# Tuning a nanobody against a cupin domain

Target, a cupin type-2 domain-containing protein from Alphaproteobacteria: MAEKPTEATGLFDTYFQLRADGAAIPMAVTPSFWAELGTEALPFAGWLVSSFDMQPGTTHWECHPKGDELVVVLSGGIEVEFEGRTLSVAAGQTGFIPRGLWHRIVTREPSRTLFLTAGEGTEHRG

Starting nanobody: QVQLVETGGGLVQPGGSLRLSCTASGFTSYIGIMTWYRQAPGKQRELVAVIINGRLAENYTDSVRGRFTISRDNTKNMVYLQMNSLKPEDTAVYYCNVNKDKSWGQGTQVTVSS

This is the structural model for those sequences.
């Protein structure tokens, strides 16, 4: 267990998991972070708070069947494409991605984002 | 069974360049995270670079930022590491990994020496 921070942390150096009991648990973004997340080495439950400098492009389609997702745009702008509708999220806004809905993210400019993603089990399609 | 094959290593002078390739096979699912790691003698394996496909994002350990570039071929499940301005401290065996798989390939040796 990482110690609870007593100073501000860097957005890209420390992510958090938000547990059902209200705990906010810091996780250092180490070289092995993504390989370890959700394994015995780095147990995960609840919501993941993570941050990215997204480059222009389009993701593959994803679905989060076990929990909702929020995306906060800190700079730039993105579009969240669902089957049948598109949600534009500008800097300073939050996009809501309901569990069980297939979506992909499109951005035409570098965009700094914060994601809050509940649960594991993300599914993908081309 | 996931199989990972790293190629492209070799002996190069300081300041030189190499391009590593990783072929990933045996998958039945989409590859969402692709990483390069390295391990020098007597040191722990360390992350060098990562692509997070679902976030259109890549990241690098500080010692290689600006010198190394991770990339992928979307049609062939291949990942690359372009290594420029190589230094003796980059000497290591380089490994790729995908989707947090516990399997490792044999790696490819990079030696930077004058």
């Amino acid at each position: 267990m990482a110690e609870k921070p007593t100073e501000a942390t860097g957005l890209f150096d420390t992510y958090f998991q938000l547990r059902a009991d209200g705990a906010a648990i810091p996780m250092a973004v180490t070289p092995s972070f993504w390989a370890e997340l959700g394994t015995e080495a780095l147990p995960f439950a609840g919501w993941l708070v993570s941050s990215f400098d997204m480059q222009p492009g389009t993701t593959h389609w994803e679905c989060h069947p076990k929990g909702d997702e929020l995306v906060v745009v800190l700079s730039g702008g993105i579009e969240v494409e669902f089957e049948g509708r598109t949600l534009s999220v500008a800097a300073g806004q939050t996009g809501f991605i309901p569990r069980g809905l297939w979506h992909r993210i499109v951005t035409r400019e570098p965009s700094r984002t914060l994601f809050l993603t509940a649960g594991e089990g993300t599914e993908h399609r081309g | 069974q996931v199989q990972l094959v790293e190629t492209g290593g070799g002996l190069v002078q300081p300041g030189g360049s190499l391009r590593l390739s990783c072929t990933a096979s045996g998958f039945t699912s989409y590859i969402g995270i692709m990483t390069w790691y390295r391990q020098a003698p007597g040191k722990q394996r360390e992350l060098v670079a990562v692509i997070i496909n679902g976030r259109l994002a890549e990241n690098y350990t500080d010692s290689v930022r600006g010198r190394f570039t991770i990339s992928r071929d979307n049609t062939k499940n291949m990942v690359y590491l372009q290594m420029n301005s190589l230094k003796p401290e980059d000497t290591a065996v380089y490994y790729c990994n995908v989707n947090k798989d516990k399997s490792w390939g044999q790696g490819t040796q990079v030696t930077v020496s004058s």

The site combines an aromatic patch (target W34, F52 and F115), acidic residues (E62 and E69), two histidines (H60 and H124) and the loop around T58. The nanobody initially meets it mostly through CDR2, with help from Y30 and I33 in CDR1, framework L47, and K100 in CDR3. Numbering is sequential along each chain, with no antibody scheme.

All structures and binding outcomes here are computed, not measured. Each variant is built on and compared with the template, the best design so far.

## N53D+R55I

The complex bearing N53D+R55I is likely far looser than the template's. Binder N53 only grazes target T59 and H60, whereas R55 lies against target F52 and F115 and forms a salt bridge with E69. Isoleucine cannot make that bridge, but the variant cannot be placed reliably, and neither mutation can be blamed alone.

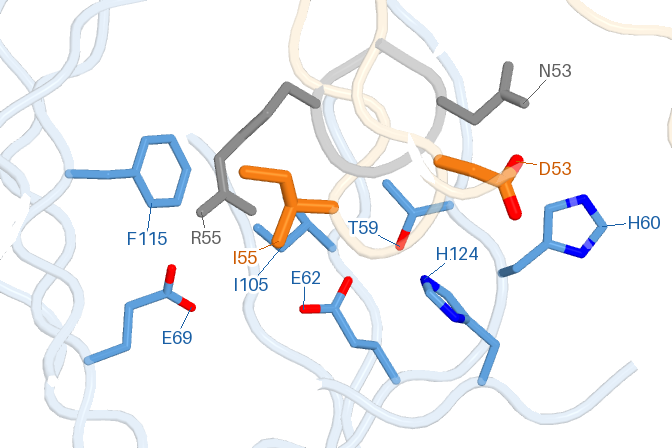
N53D+R55I near target H60, E69 and F115, with old side chains gray, new ones orange and target residues blue. In every panel, a dashed line is a polar contact in that particular model; only those that persist from model to model count as bonds in the text.

## N53Y+R55L

As a result of N53Y+R55L, predicted affinity decreases sharply. This CDR2 pair enlarges a lightly engaged residue and again removes the arginine's charge. No dependable binding pose emerges, so their effects remain unseparated.

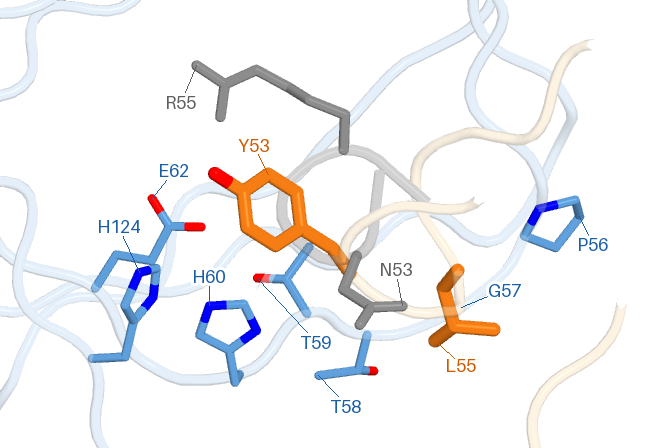
N53Y+R55L laid onto the template's pose, near target T59, H60 and E62.

## L56V

Variant L56V gives a predicted affinity loss. Binder L56 rests against target M54, G57, T58 and T59, and shares a backbone hydrogen bond with target Q55. Valine is shorter and branches nearer the backbone, so it may fit this loop poorly, though its placement is uncertain.

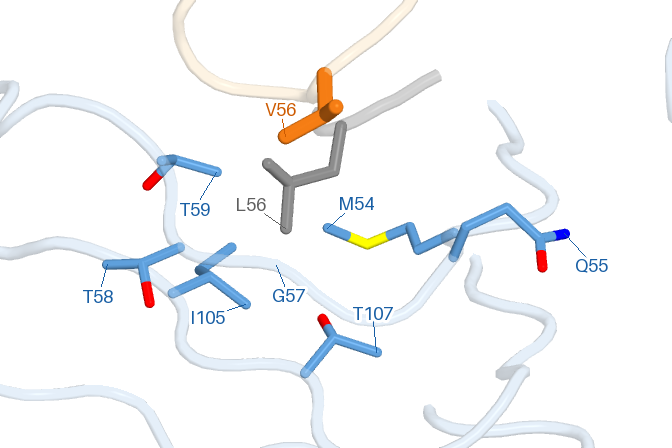
L56V beside target M54, Q55 and G57 to T59.

## Y30H+R55K

The complex bearing Y30H+R55K is likely about as tight as the template's. Binder K55 retains the arginine's partners and adds a salt bridge to target E62. The pose shifts: binder residue 30 leaves target H60 and H124 for W102, while binder N53 and R72 pick up target H60. Gains and losses may cancel, and the template stays.

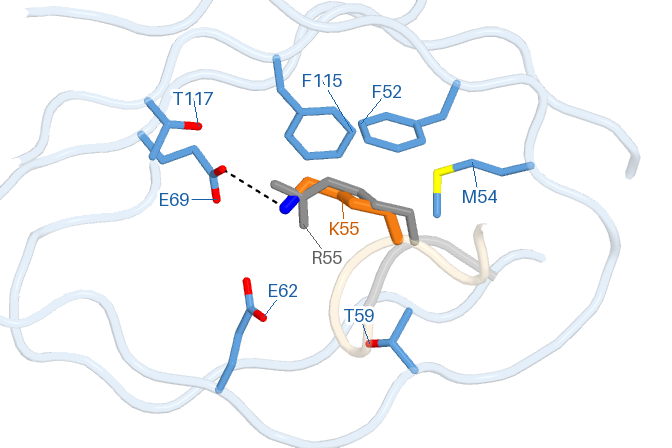
R55K among target F52, E62, E69 and F115.

## G32Y+G54S

With G32Y+G54S, predicted affinity increases. Two glycines with little target contact acquire side chains: Y32 in CDR1 meets target H124, and S54 in CDR2 meets target E62. Binder N53 and N59 also engage target H60 and P31, respectively, although binder L56 releases target M54 and Q55. Filling unused space plausibly helps, and both mutations enter the template.

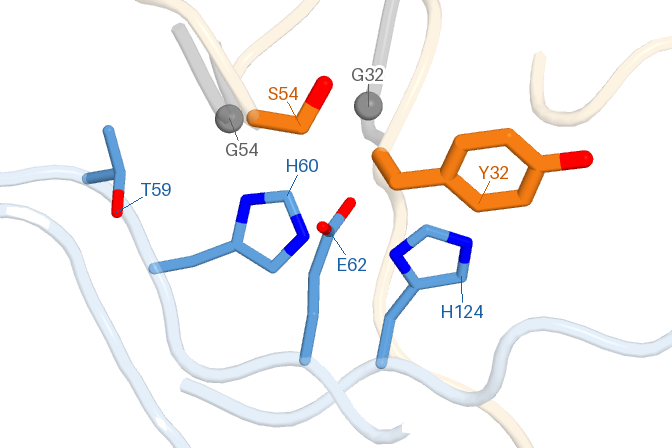
G32Y+G54S near target H60, E62 and H124.

## R55Y

Variant R55Y leaves predicted affinity near parity. Binder R55 now bridges both target E62 and E69. Tyrosine gives up those salt bridges, keeps target F52 and F115, and adds W34, while binder S54 gains a hydrogen bond to target E62. Aromatic contact may therefore substitute for charge here. The template keeps arginine.

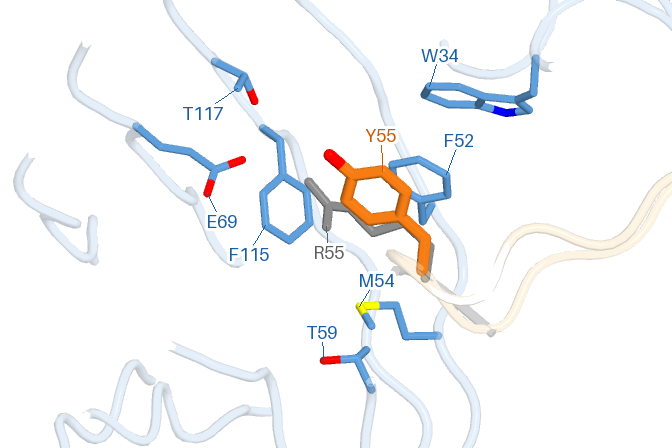
R55Y among target W34, F52, E69 and F115.

## I52L

The complex bearing I52L is likely tighter than the template's. In the current template, I52 in CDR2 touches only target W34; leucine reaches F52 too, and binder S54 gains a hydrogen bond to target E62. The two side chains are equal in size, so the benefit probably comes from shape. L52 is carried forward.

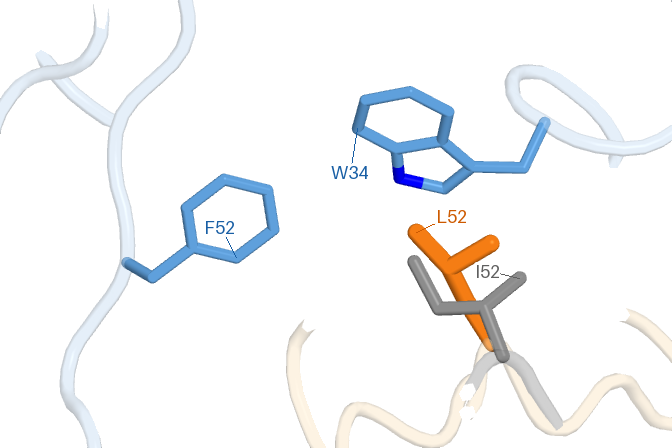
I52L beside target W34 and F52.

## L52H

As a result of L52H, predicted affinity falls steeply. Histidine keeps target W34 but loses F52, and binder N53 and L56 lose their packing against target H60 and T58, respectively. A polar ring seems a poor replacement for leucine against this hydrophobic patch.

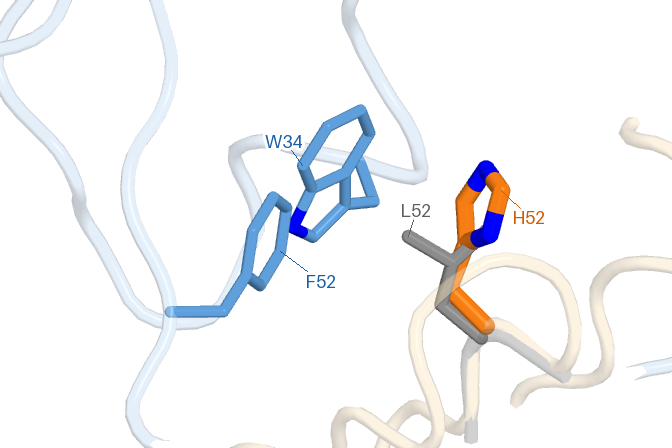
L52H beside target W34 and F52.

## K100S

Variant K100S brings a predicted affinity loss. In CDR3, K100 donates hydrogen bonds to the backbone of target W34 and L37 and leans on A35. Serine keeps only the A35 contact, probably because it is too short to reach those backbone oxygens.

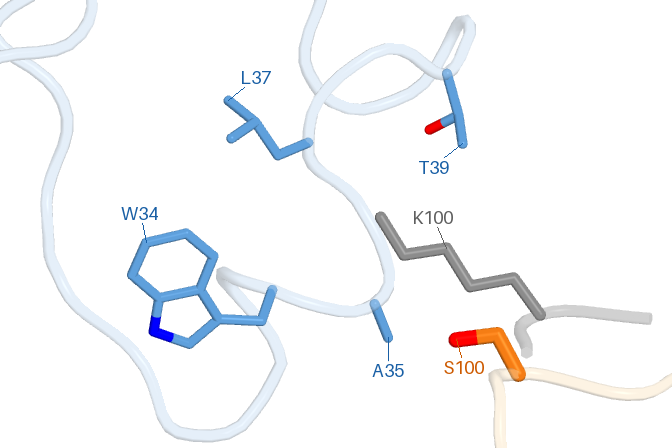
K100S near target W34, A35 and L37.

## R55V

The complex bearing R55V is likely looser than the template's. Valine touches target F52 but loses F115 and both salt bridges, and binder S54 lets go of target E62. Since tyrosine is tolerated, position 55 seems to need enough reach to engage both phenylalanines, whether charged or not.

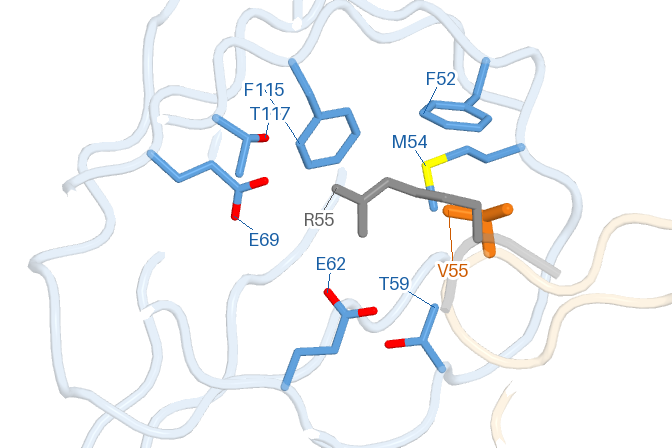
R55V among target F52, E62, E69 and F115.

## Y30H

With Y30H alone, predicted affinity decreases. Binder Y30 now spans target H60, H124, R125 and G126. The smaller histidine gains a hydrogen bond to the G126 backbone but loses H60, apparently a poor trade. Its earlier neutral showing comes with R55K, another template and a shifted pose, so it need not carry over.

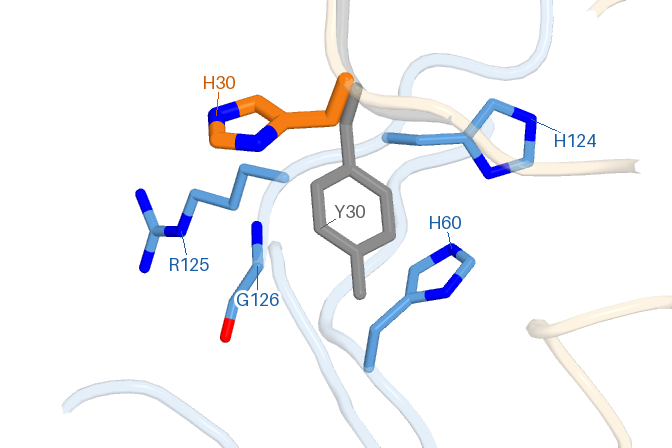
Y30H near target H60 and H124 to G126.

## S54Y

Variant S54Y shows a large predicted affinity loss. Binder S54 hydrogen-bonds to target E62; tyrosine touches target H60, E62 and H124 but lacks that bond. Wider contact does not guarantee a better fit: the ring may crowd a spot suited to a small hydrogen-bond donor.

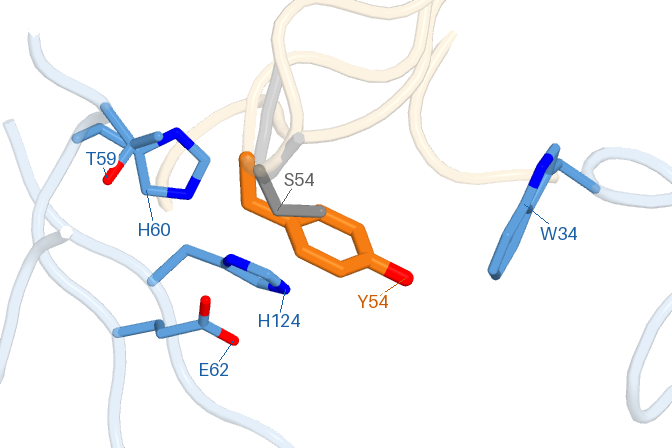
S54Y among target H60, E62 and H124.

## K100L

The complex bearing K100L is likely looser than the template's. Leucine preserves contact with target A35 but cannot hydrogen-bond to the backbone of W34 or L37. As with serine, binder N59 also loses target P31. Both results suggest that lysine's long reach and charged tip matter together.

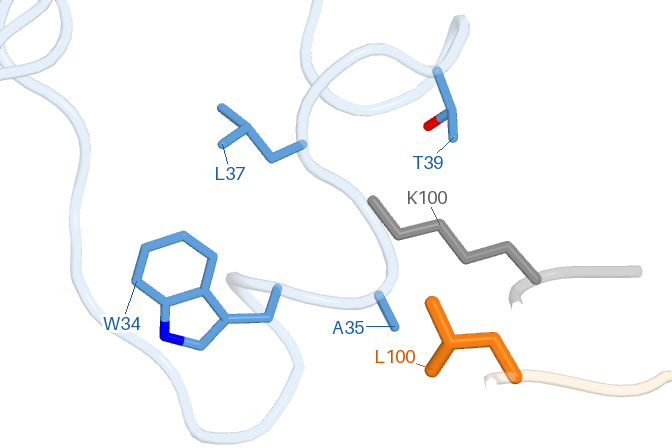
K100L near target W34, A35 and L37.

## Y30W+R55Q

As a result of Y30W+R55Q, predicted affinity decreases. Binder W30 keeps the tyrosine's partners, while Q55 makes no lasting contact, abandoning target F52, F115, E62 and E69. The contacts cast suspicion on glutamine, but this pair does not isolate it.

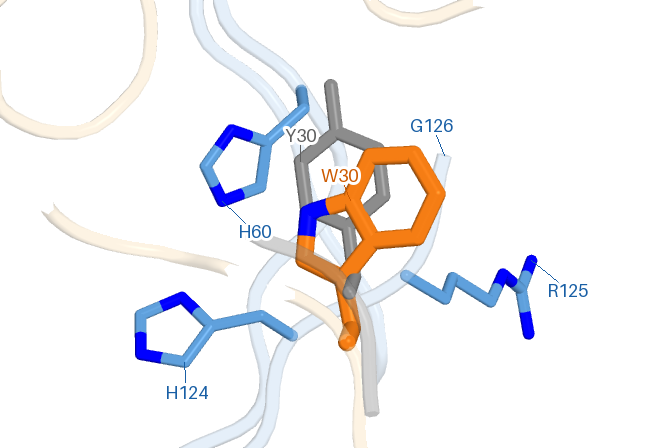
Y30W near target H60 and H124 to G126.

## Y32S

Variant Y32S yields a predicted affinity loss. Serine still touches target H124, yet binder N53 and S54 lose their hydrogen bonds to target H60 and E62, respectively. The CDR1 tyrosine may help position CDR2 as well as meeting the target directly.

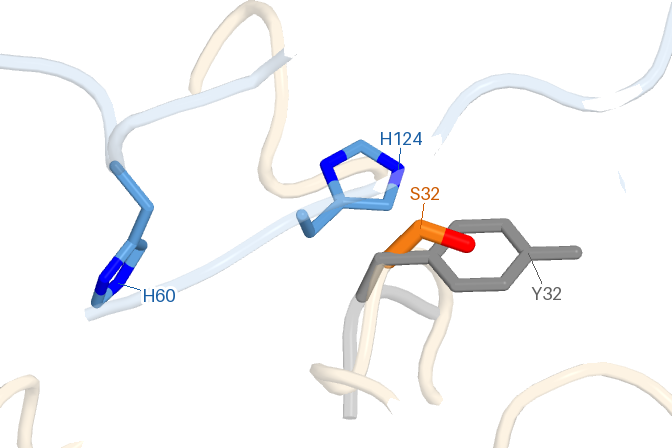
Y32S beside target H60 and H124.

## I33T+L56I

The complex bearing I33T+L56I is likely far looser than the template's. Binder I33 sits against target W34, and binder L56 against target G57 to T59. Added polarity at 33 or branching near the backbone at 56 could hurt, but the modelled pose is too uncertain to tell.

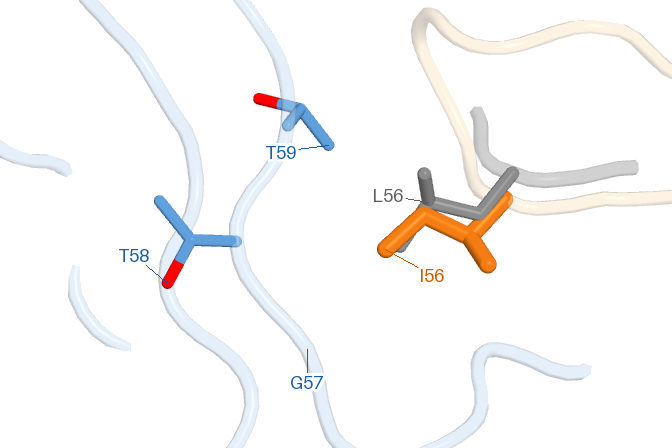
L56I beside target G57, T58 and T59.

## S29G+N53S

With S29G+N53S, predicted affinity increases. Position 29 in CDR1 has no persistent target contact before or after. In CDR2, N53 hydrogen-bonds to target H60, whereas serine only brushes T59 and H60. The contacts do not explain the gain, and both mutations enter the template together.

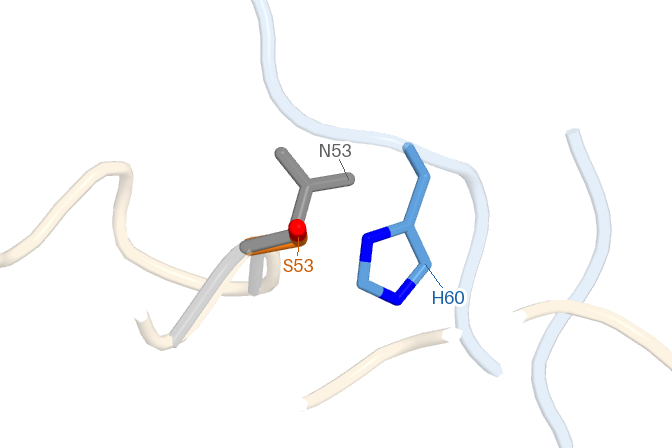
N53S beside target H60.

## A57Y

Variant A57Y gives a predicted affinity gain. In CDR2, A57 touches only target F52, while tyrosine reaches both F52 and W34. Its ring probably buries more of the aromatic patch, and the mutation is kept.

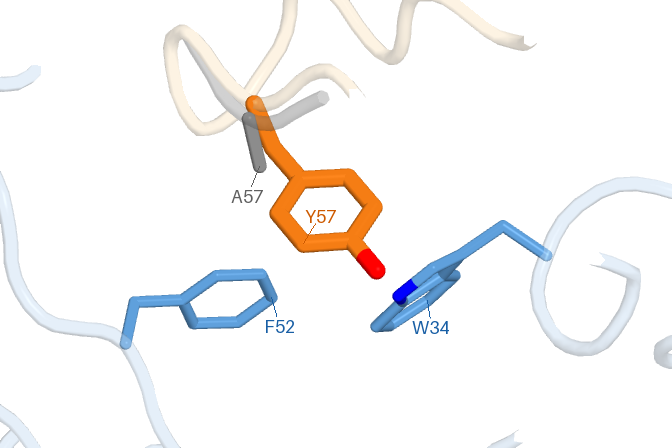
A57Y beside target W34 and F52.

## S29G+G32Y+I52L+N53S+G54S+A57Y

The best design overall combines these mutations. Its interface is modelled with confidence, and it is predicted to bind far more tightly than the starting nanobody.

Final sequence: QVQLVETGGGLVQPGGSLRLSCTASGFTGYIYIMTWYRQAPGKQRELVAVILSSRLYENYTDSVRGRFTISRDNTKNMVYLQMNSLKPEDTAVYYCNVNKDKSWGQGTQVTVSS

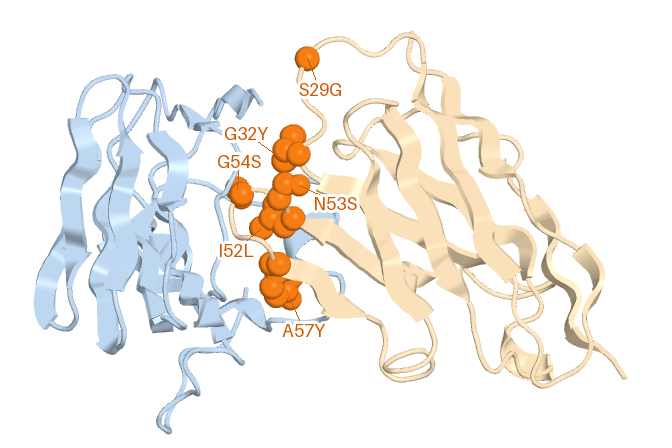
The final complex, with the target pale blue, the binder pale orange and side chains that differ from the start as orange spheres.

## What this target wants from a binder

The predictions favor hydrophobic cover over target W34 and F52, supplied by binder L52 and Y57, with I33 alongside on W34. Binder position 55 does best with a long or aromatic side chain that reaches target F52 and F115: arginine also pairs with target E62 and E69, while tyrosine does about as well without a charge. At binder 54, a small serine suits target E62.

Around this core, the predictions favor binder tyrosines at 30 and 32 by target H124, leucine at 56 along the target's G57 to T59 loop, and lysine at 100 to reach the backbone of target W34 and L37. Binder G29 and S53 are supported only as a pair.

The changes to avoid in the binder are a polar ring at 52, bulk at 54, a short branched residue at 55 or 56, smaller side chains at 30 or 32, and loss of the lysine's hydrogen bonds at 100.